Nanobody substitutions against RNA polymerase subunit sigma

The target is RNA polymerase subunit sigma from Limnohabitans, possibly a single domain of it: MDEVWTIDVVAERFTEAARTARRLPRVTVQGYVSTWPVVAQSELEAYPDREKLYRLPPPSPKDVDLMLEVMQWVQVLELDERHLVWMRAKRYDWREIGKRFGCDRTTAWRRWKRDMQVVTDKLNAKAKPSANRL

The starting nanobody, numbered sequentially along its chain: EVQLVESGGGLVQPGGSLTLSCAASGFNLGNALRAWYRQAPGKKRELVAFIVGPTFTNYMDSVKGRFTISRDNAKNSVYLQMNSLRAEDTAVYYCAADPEILGGVSWGQGTLVTVSS

Predicted starting complex, target first:
């Protein structure tokens, strides 16, 4: 498929990555802050019945590969923008995101759109000169 | 600095077994995601198996029942036990671990497994 990346496709990949992360156990590294996206850890901890999360089928190796790819994409963003993007990937509405980041819902949406555009532009820049997509 | 070093590759006959090892240095893996990828000549790299925490595992379909991923936190390592090897398992095998530096995946340099008569 030789089509360019769009914001909608990128945003869907973030949503799918968050869904995959929800199916994984919480990760904590001794002596370091966890490198898992905050949304993934929050989703696991926010579930009132951990048995229900455990019953979901484990993600496939393909699911995890796709998730790890998105986790590399997000690195182009500043840290607090990463948190905003992951909160949206968890399907929080714009009002909730605005409260978390000290802005109104319109500003939250505009920040998110700008963040998605940054990621999308980076992906399209890599694809341009006949490069294989990874 | 984070380093992953694979070992245990080699030449083996079809039906044989190998154990691949990957030792991490520069950080403690803990319950981080650990994975084995492989890349055969002329093919895309593919994720073969992953483990998160002590027992949460999954495998690509073609290796289920033949390969087993495991970990040893005391040795800061991940292993791939490969049984009933086939010619199509011939590849360079790479160890990968969950990003420790804000979303980067750490990779080893690879170990070659050749399955041939």

All structures here are computed, as is each verdict on whether a substitution helps, hurts or maintains binding; nothing is measured.

Round 1 makes G103→A + G104→P in CDR3, and predicted binding is greatly improved. G103 has a backbone hydrogen bond to target Q75, which A103 only grazes, and position 104 trades a faint contact with target Q75 for one with Q72. Binder L33 also loosens from target V64. These contacts do not explain the gain, though replacing two flexible glycines may steady the loop. Both substitutions are carried forward.

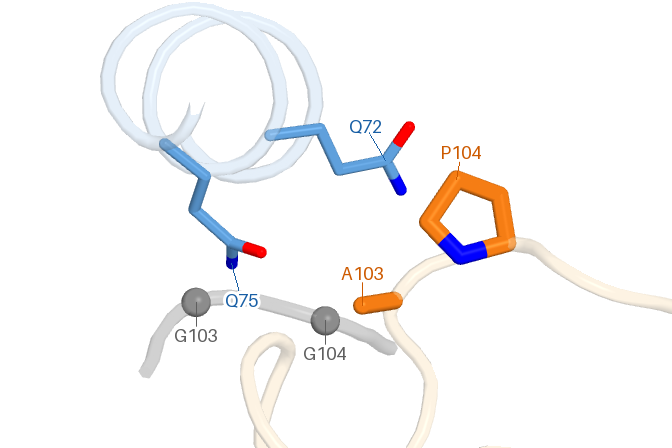
G103→A + G104→P near target Q72 and Q75, with the old binder overlaid on the new pose, old side chains in gray, new ones in orange and target residues in blue. Throughout, dashed lines are the polar contacts of just the one model drawn; the description keeps to bonds found in a majority of the models.

Round 2 tries P99→L in CDR3, which scores below the best design so far. The proline rests against target L68 and M71, whereas the leucine keeps only M71 and the nanobody sits differently. In this version of the loop, proline may help hold CDR3 against the target helix, and it stays.

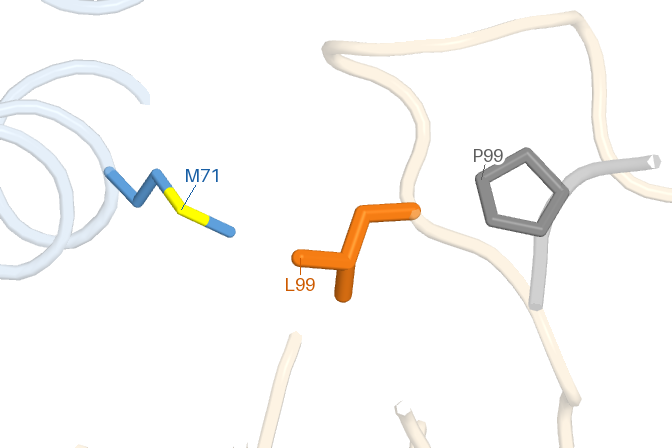
P99→L beside target M71, with the old binder overlaid on the new pose.

Round 3 combines L33→I in CDR1 + F56→L in CDR2, for a large predicted loss. Binder L33 only brushes target V64 and L68, but F56 lies against target L24, P25, P58 and P59. The variant cannot be placed reliably on the target. Aromatic rings stack well on prolines, so losing the ring is a plausible cause, although the pair does not separate the two effects.

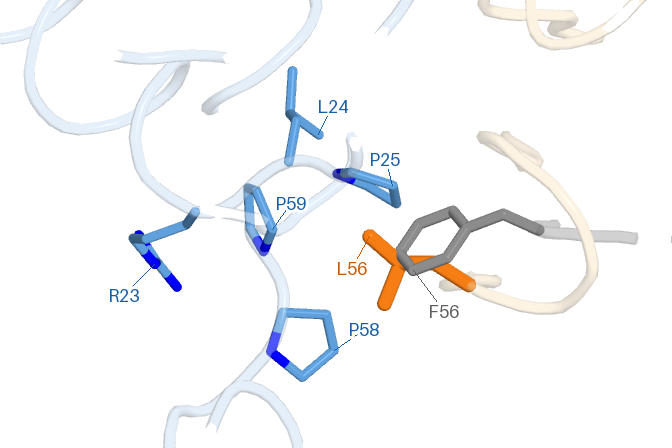
F56→L among target R23, L24, P25, P58 and P59.

In round 4, F56→I + P104→N is predicted to be very damaging. The substitutions remove both the ring on the target's proline-rich patch and the CDR3 proline that lightly touches target Q72, and no dependable complex emerges. Poorer packing, a looser loop or both could be responsible.

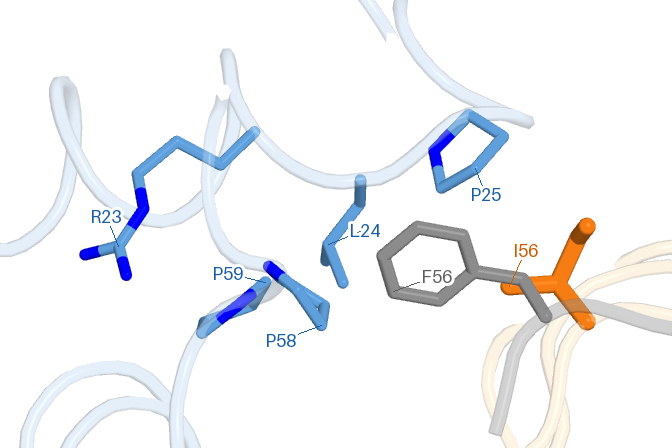
F56→I with target R23, L24, P25, P58 and P59.

Round 5 tests F50→N in CDR2 + L102→Y in CDR3, and predicted binding is sharply reduced. F50 covers target L24, P59, P61 and V64, while L102 has no consistent partner at this stage. The variant has no convincing placement. A small polar amide probably suits that nonpolar surface poorly, though the tyrosine may contribute too.

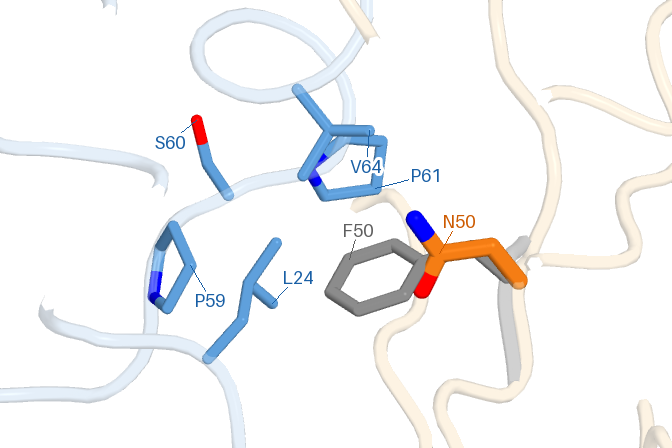
F50→N overlaid on the earlier pose, with target L24, P59, S60, P61 and V64.

Round 6, N58→E + Y59→F in CDR2, scores far below the best design so far. Binder N58 hydrogen-bonds to the backbone of target P59 and leans on target P61, which binder Y59 just reaches. The new contacts are unknown because the modelled complex is unreliable. A charged glutamate side chain cannot donate a hydrogen bond as asparagine can, which may be part of the reason.

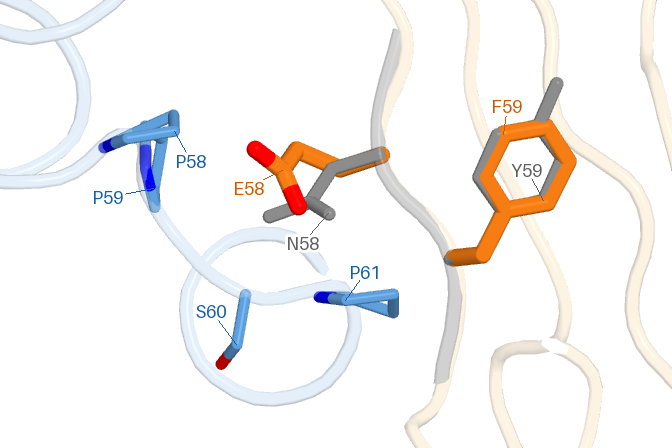
N58→E + Y59→F overlaid on the earlier pose, beside target P58, P59, S60 and P61.

Round 7 makes N58→W alone, and it is predicted to be very harmful. Again the nanobody finds no well-defined position. This time the loss belongs to position 58, suggesting that a compact amide fits against the backbone of target P59 where a bulky indole does not.

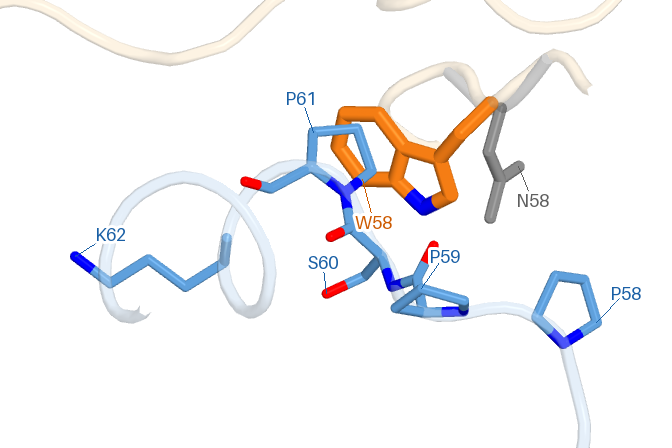
N58→W overlaid on the earlier pose, along target P58 to K62.

Round 8 introduces E100→L in CDR3 and brings a predicted gain. The glutamate only skims target S34, W36 and Q75, whereas the leucine settles on target M71. Binder L33 now meets target L68, and binder P99 gains contact with target Q72 and a backbone hydrogen bond to Q75. In exchange, binder F27 leaves target Y32, and binder N58 eases off target P61. Swapping a little-used charge for a nonpolar group near methionine probably helps seat the loop. L100 is carried forward.

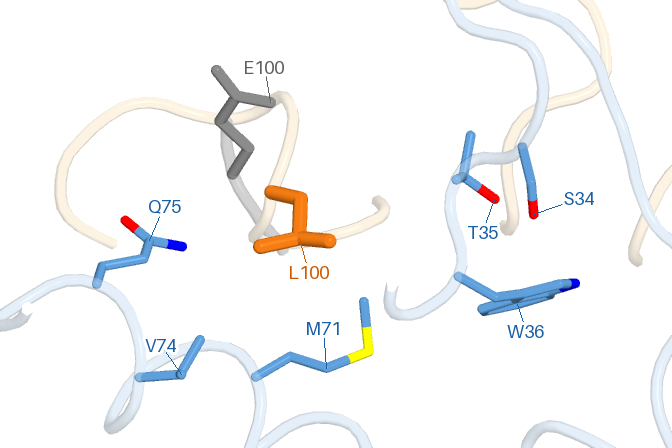
E100→L with target S34, T35, W36, M71, V74 and Q75.

In round 9, A103→G restores the starting residue, and predicted binding is reduced. The alanine has no stable target contact and the glycine hardly reaches target Q72, so the effect looks indirect. Binder L33 loses target L68, binder P99 loses target M71, and binder F27 moves from target Q30 to Y32. Alanine thus has a value of its own in this design, perhaps by limiting backbone freedom, and it is retained.

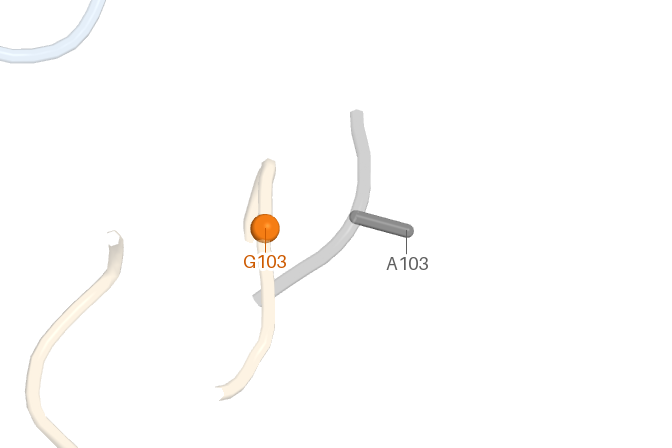
A103→G, with no target residue near enough to be drawn.

Round 10 makes D98→L + P99→L, which is predicted to be advantageous. D98 touches and hydrogen-bonds to target T35, while L98 instead lies on target L68 and M71, a surface previously covered by P99. Position 99 moves to target V29, also giving up target Q72 and the backbone bond to Q75. Binder Y37 gains target L68 and binder N58 regains target P61. On the other hand, binder F27 and I101 leave target V29, binder L100 leaves target M71, and binder K44 approaches the like-charged target K62.

Since P99→L alone is a predicted loss in round 2, its effect appears to depend on its neighbours. L98 may free it by taking over the nonpolar helix face. Both substitutions join the best design so far.

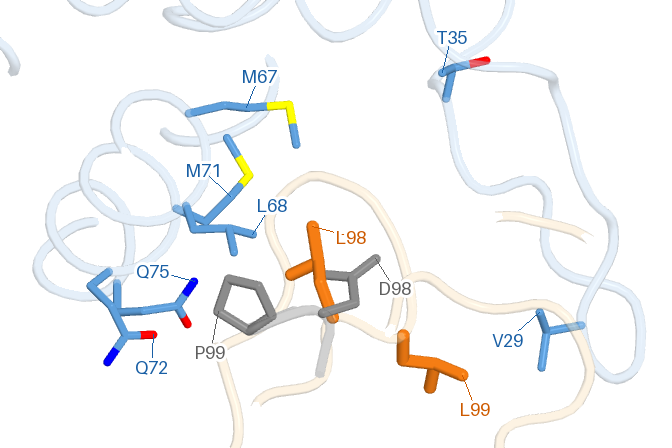
D98→L + P99→L with target V29, T35, L68, M71, Q72 and Q75.

Round 11 tries F56→S, with a large predicted loss. Serine keeps contact with target P25 but loses L24, P58 and P59, and binder I101 comes away from target W86. This single substitution shows that position 56 matters in its own right. Together with rounds 3 and 4, it suggests that the patch prefers a broad aromatic face.

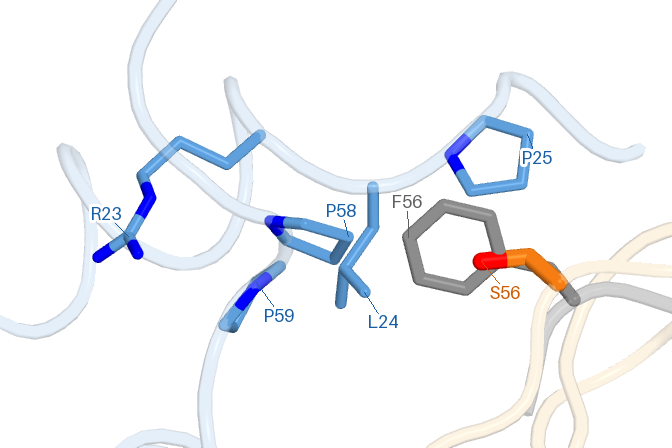
F56→S facing target R23, L24, P25, P58 and P59.

With G53→A in CDR2, round 12 leaves predicted binding essentially unchanged. Glycine grazes target V27, and alanine has no lasting contact. Nearby changes may offset each other: binder L33 picks up target V27 and V64, for example, as binder N31 lets go of V27. The methyl group is predicted to be tolerated, but it is not carried forward.

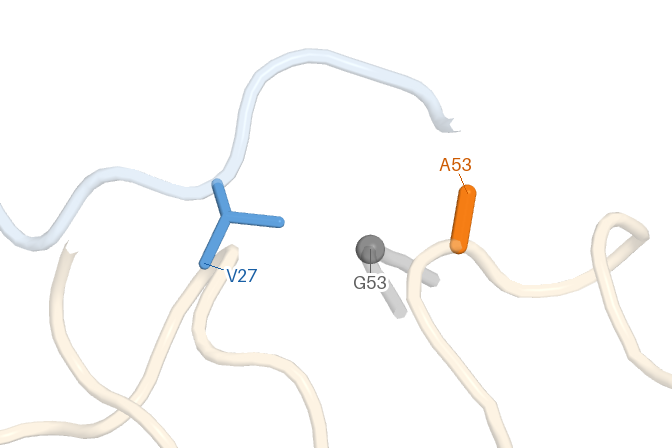
G53→A next to target V27.

Round 13 pairs Y59→S + P104→H and scores far below the best design so far. Local contacts change little, with position 59 still brushing target P61 and position 104 still against target Q75. The nanobody shifts, however: binder A103 reaches target R82 and binder W107 hydrogen-bonds to target Q72, while binder I101 loses target T35. The tyrosine, the proline or both may support the binder's shape in ways their direct contacts do not show.

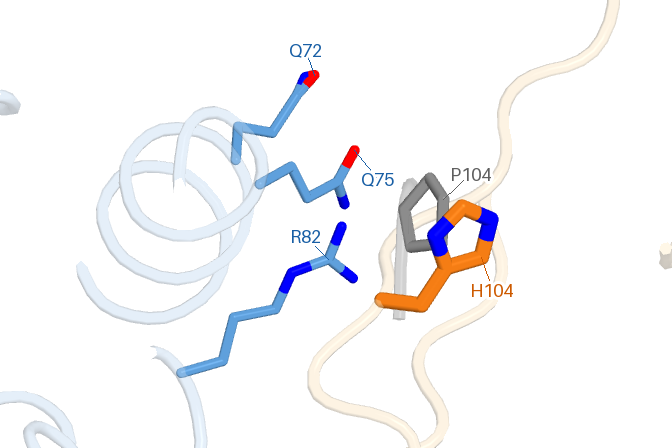
P104→H with target Q72, Q75 and R82.

Round 14 makes N28→S + L29→V in CDR1, and predicted binding is reduced. N28 lightly touches target V29 and Q30, and S28 forms a backbone hydrogen bond to Q30. Binder position 29 has only a glancing contact with target V29 either way. Binder L33 loses target L68, so a small rearrangement of CDR1 may cost more than the new bond provides.

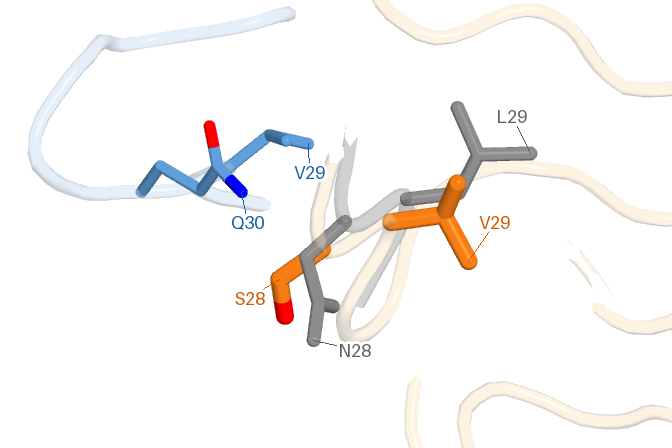
N28→S + L29→V beside target V29 and Q30.

In round 15, I101→P + L102→I in CDR3 is predicted to be highly damaging. By now I101 nestles against target T35, M71 and W86, while L102 sits among target V74, R82, H83 and W86 and bonds through its backbone to Q75. In the variant, P101 meets only target Y32 and I102 has no regular partner. Losing this anchorage probably explains the drop, though neither substitution can be singled out.

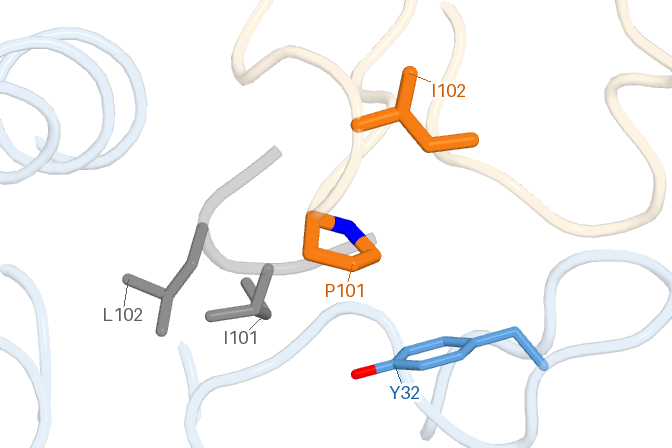
I101→P + L102→I near target Y32, with the old binder overlaid on the new pose.

Round 16 tests L33→M + L100→P, and predicted binding is greatly reduced. Position 33 moves from target L68 to L24 and V64. Position 100 stays at the edge of a target loop, skimming S34, T35 and W36 in place of Y32, V33 and S34. Binder L99 loses target V29 and binder I101 loses target M71, which could reflect proline distorting CDR3, methionine displacing it, or both.

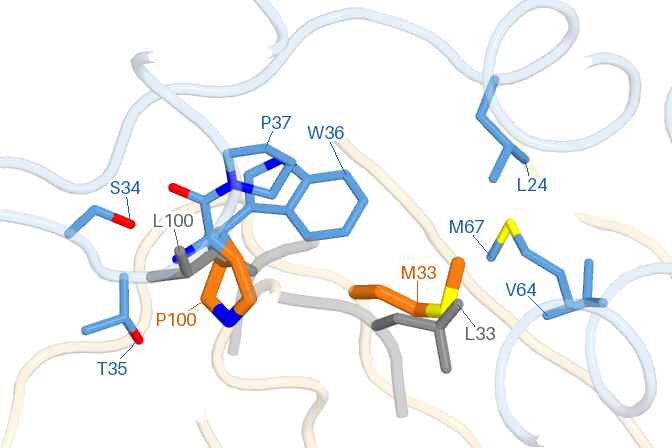
L33→M + L100→P with target L24, S34, T35, W36 and V64.

The best design overall comes from round 10. It carries D98→L + P99→L + E100→L + G103→A + G104→P, scores far above the start and has a confidently predicted interface.

Its sequence is: EVQLVESGGGLVQPGGSLTLSCAASGFNLGNALRAWYRQAPGKKRELVAFIVGPTFTNYMDSVKGRFTISRDNAKNSVYLQMNSLRAEDTAVYYCAALLLILAPVSWGQGTLVTVSS

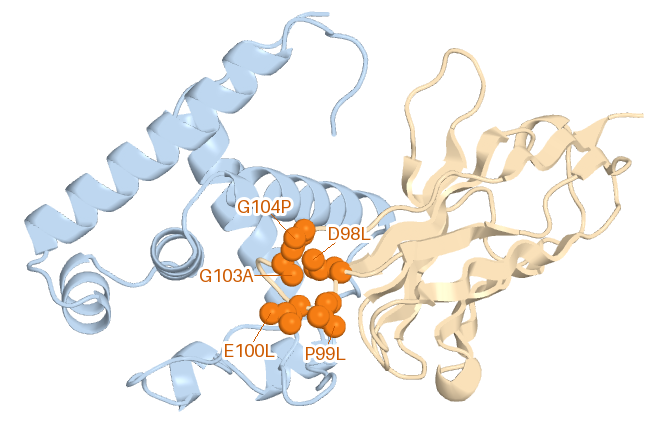
The whole final complex, with the target in pale blue, the binder in pale orange and side chains that differ from the start as orange spheres.

The predictions favor a binder that covers two largely nonpolar areas of this target. The first, formed by target L24, P25, P58, P59, P61 and V64, suits aromatic rings at binder positions 50 and 56, supported by L47 and V52. It also suits a compact asparagine at binder position 58, bonded to the backbone of target P59. Single substitutions support F56 and N58, while the case for F50 rests on its contacts and a paired change. Alongside, framework Y37 hydrogen-bonds to target D65.

The second area, around target L68, M71, V74 and W86, favors aliphatic side chains in CDR3: L98, I101 and L102, with L99 reaching target V29. Leucine is preferred to glutamate at binder position 100. The backbone of binder L102, A103 and V105 supplies hydrogen bonds to target Q75 and Q72, and A103 with P104 is preferred to a pair of glycines.

The predictions argue against shrinking binder F56, putting a bulky or possibly an acidic residue at 58, returning glycine to 103, or disturbing the I101 and L102 pair. They also favor judging neighbouring CDR3 substitutions together, since a residue that is harmful in one version of the loop can be part of a predicted gain in another.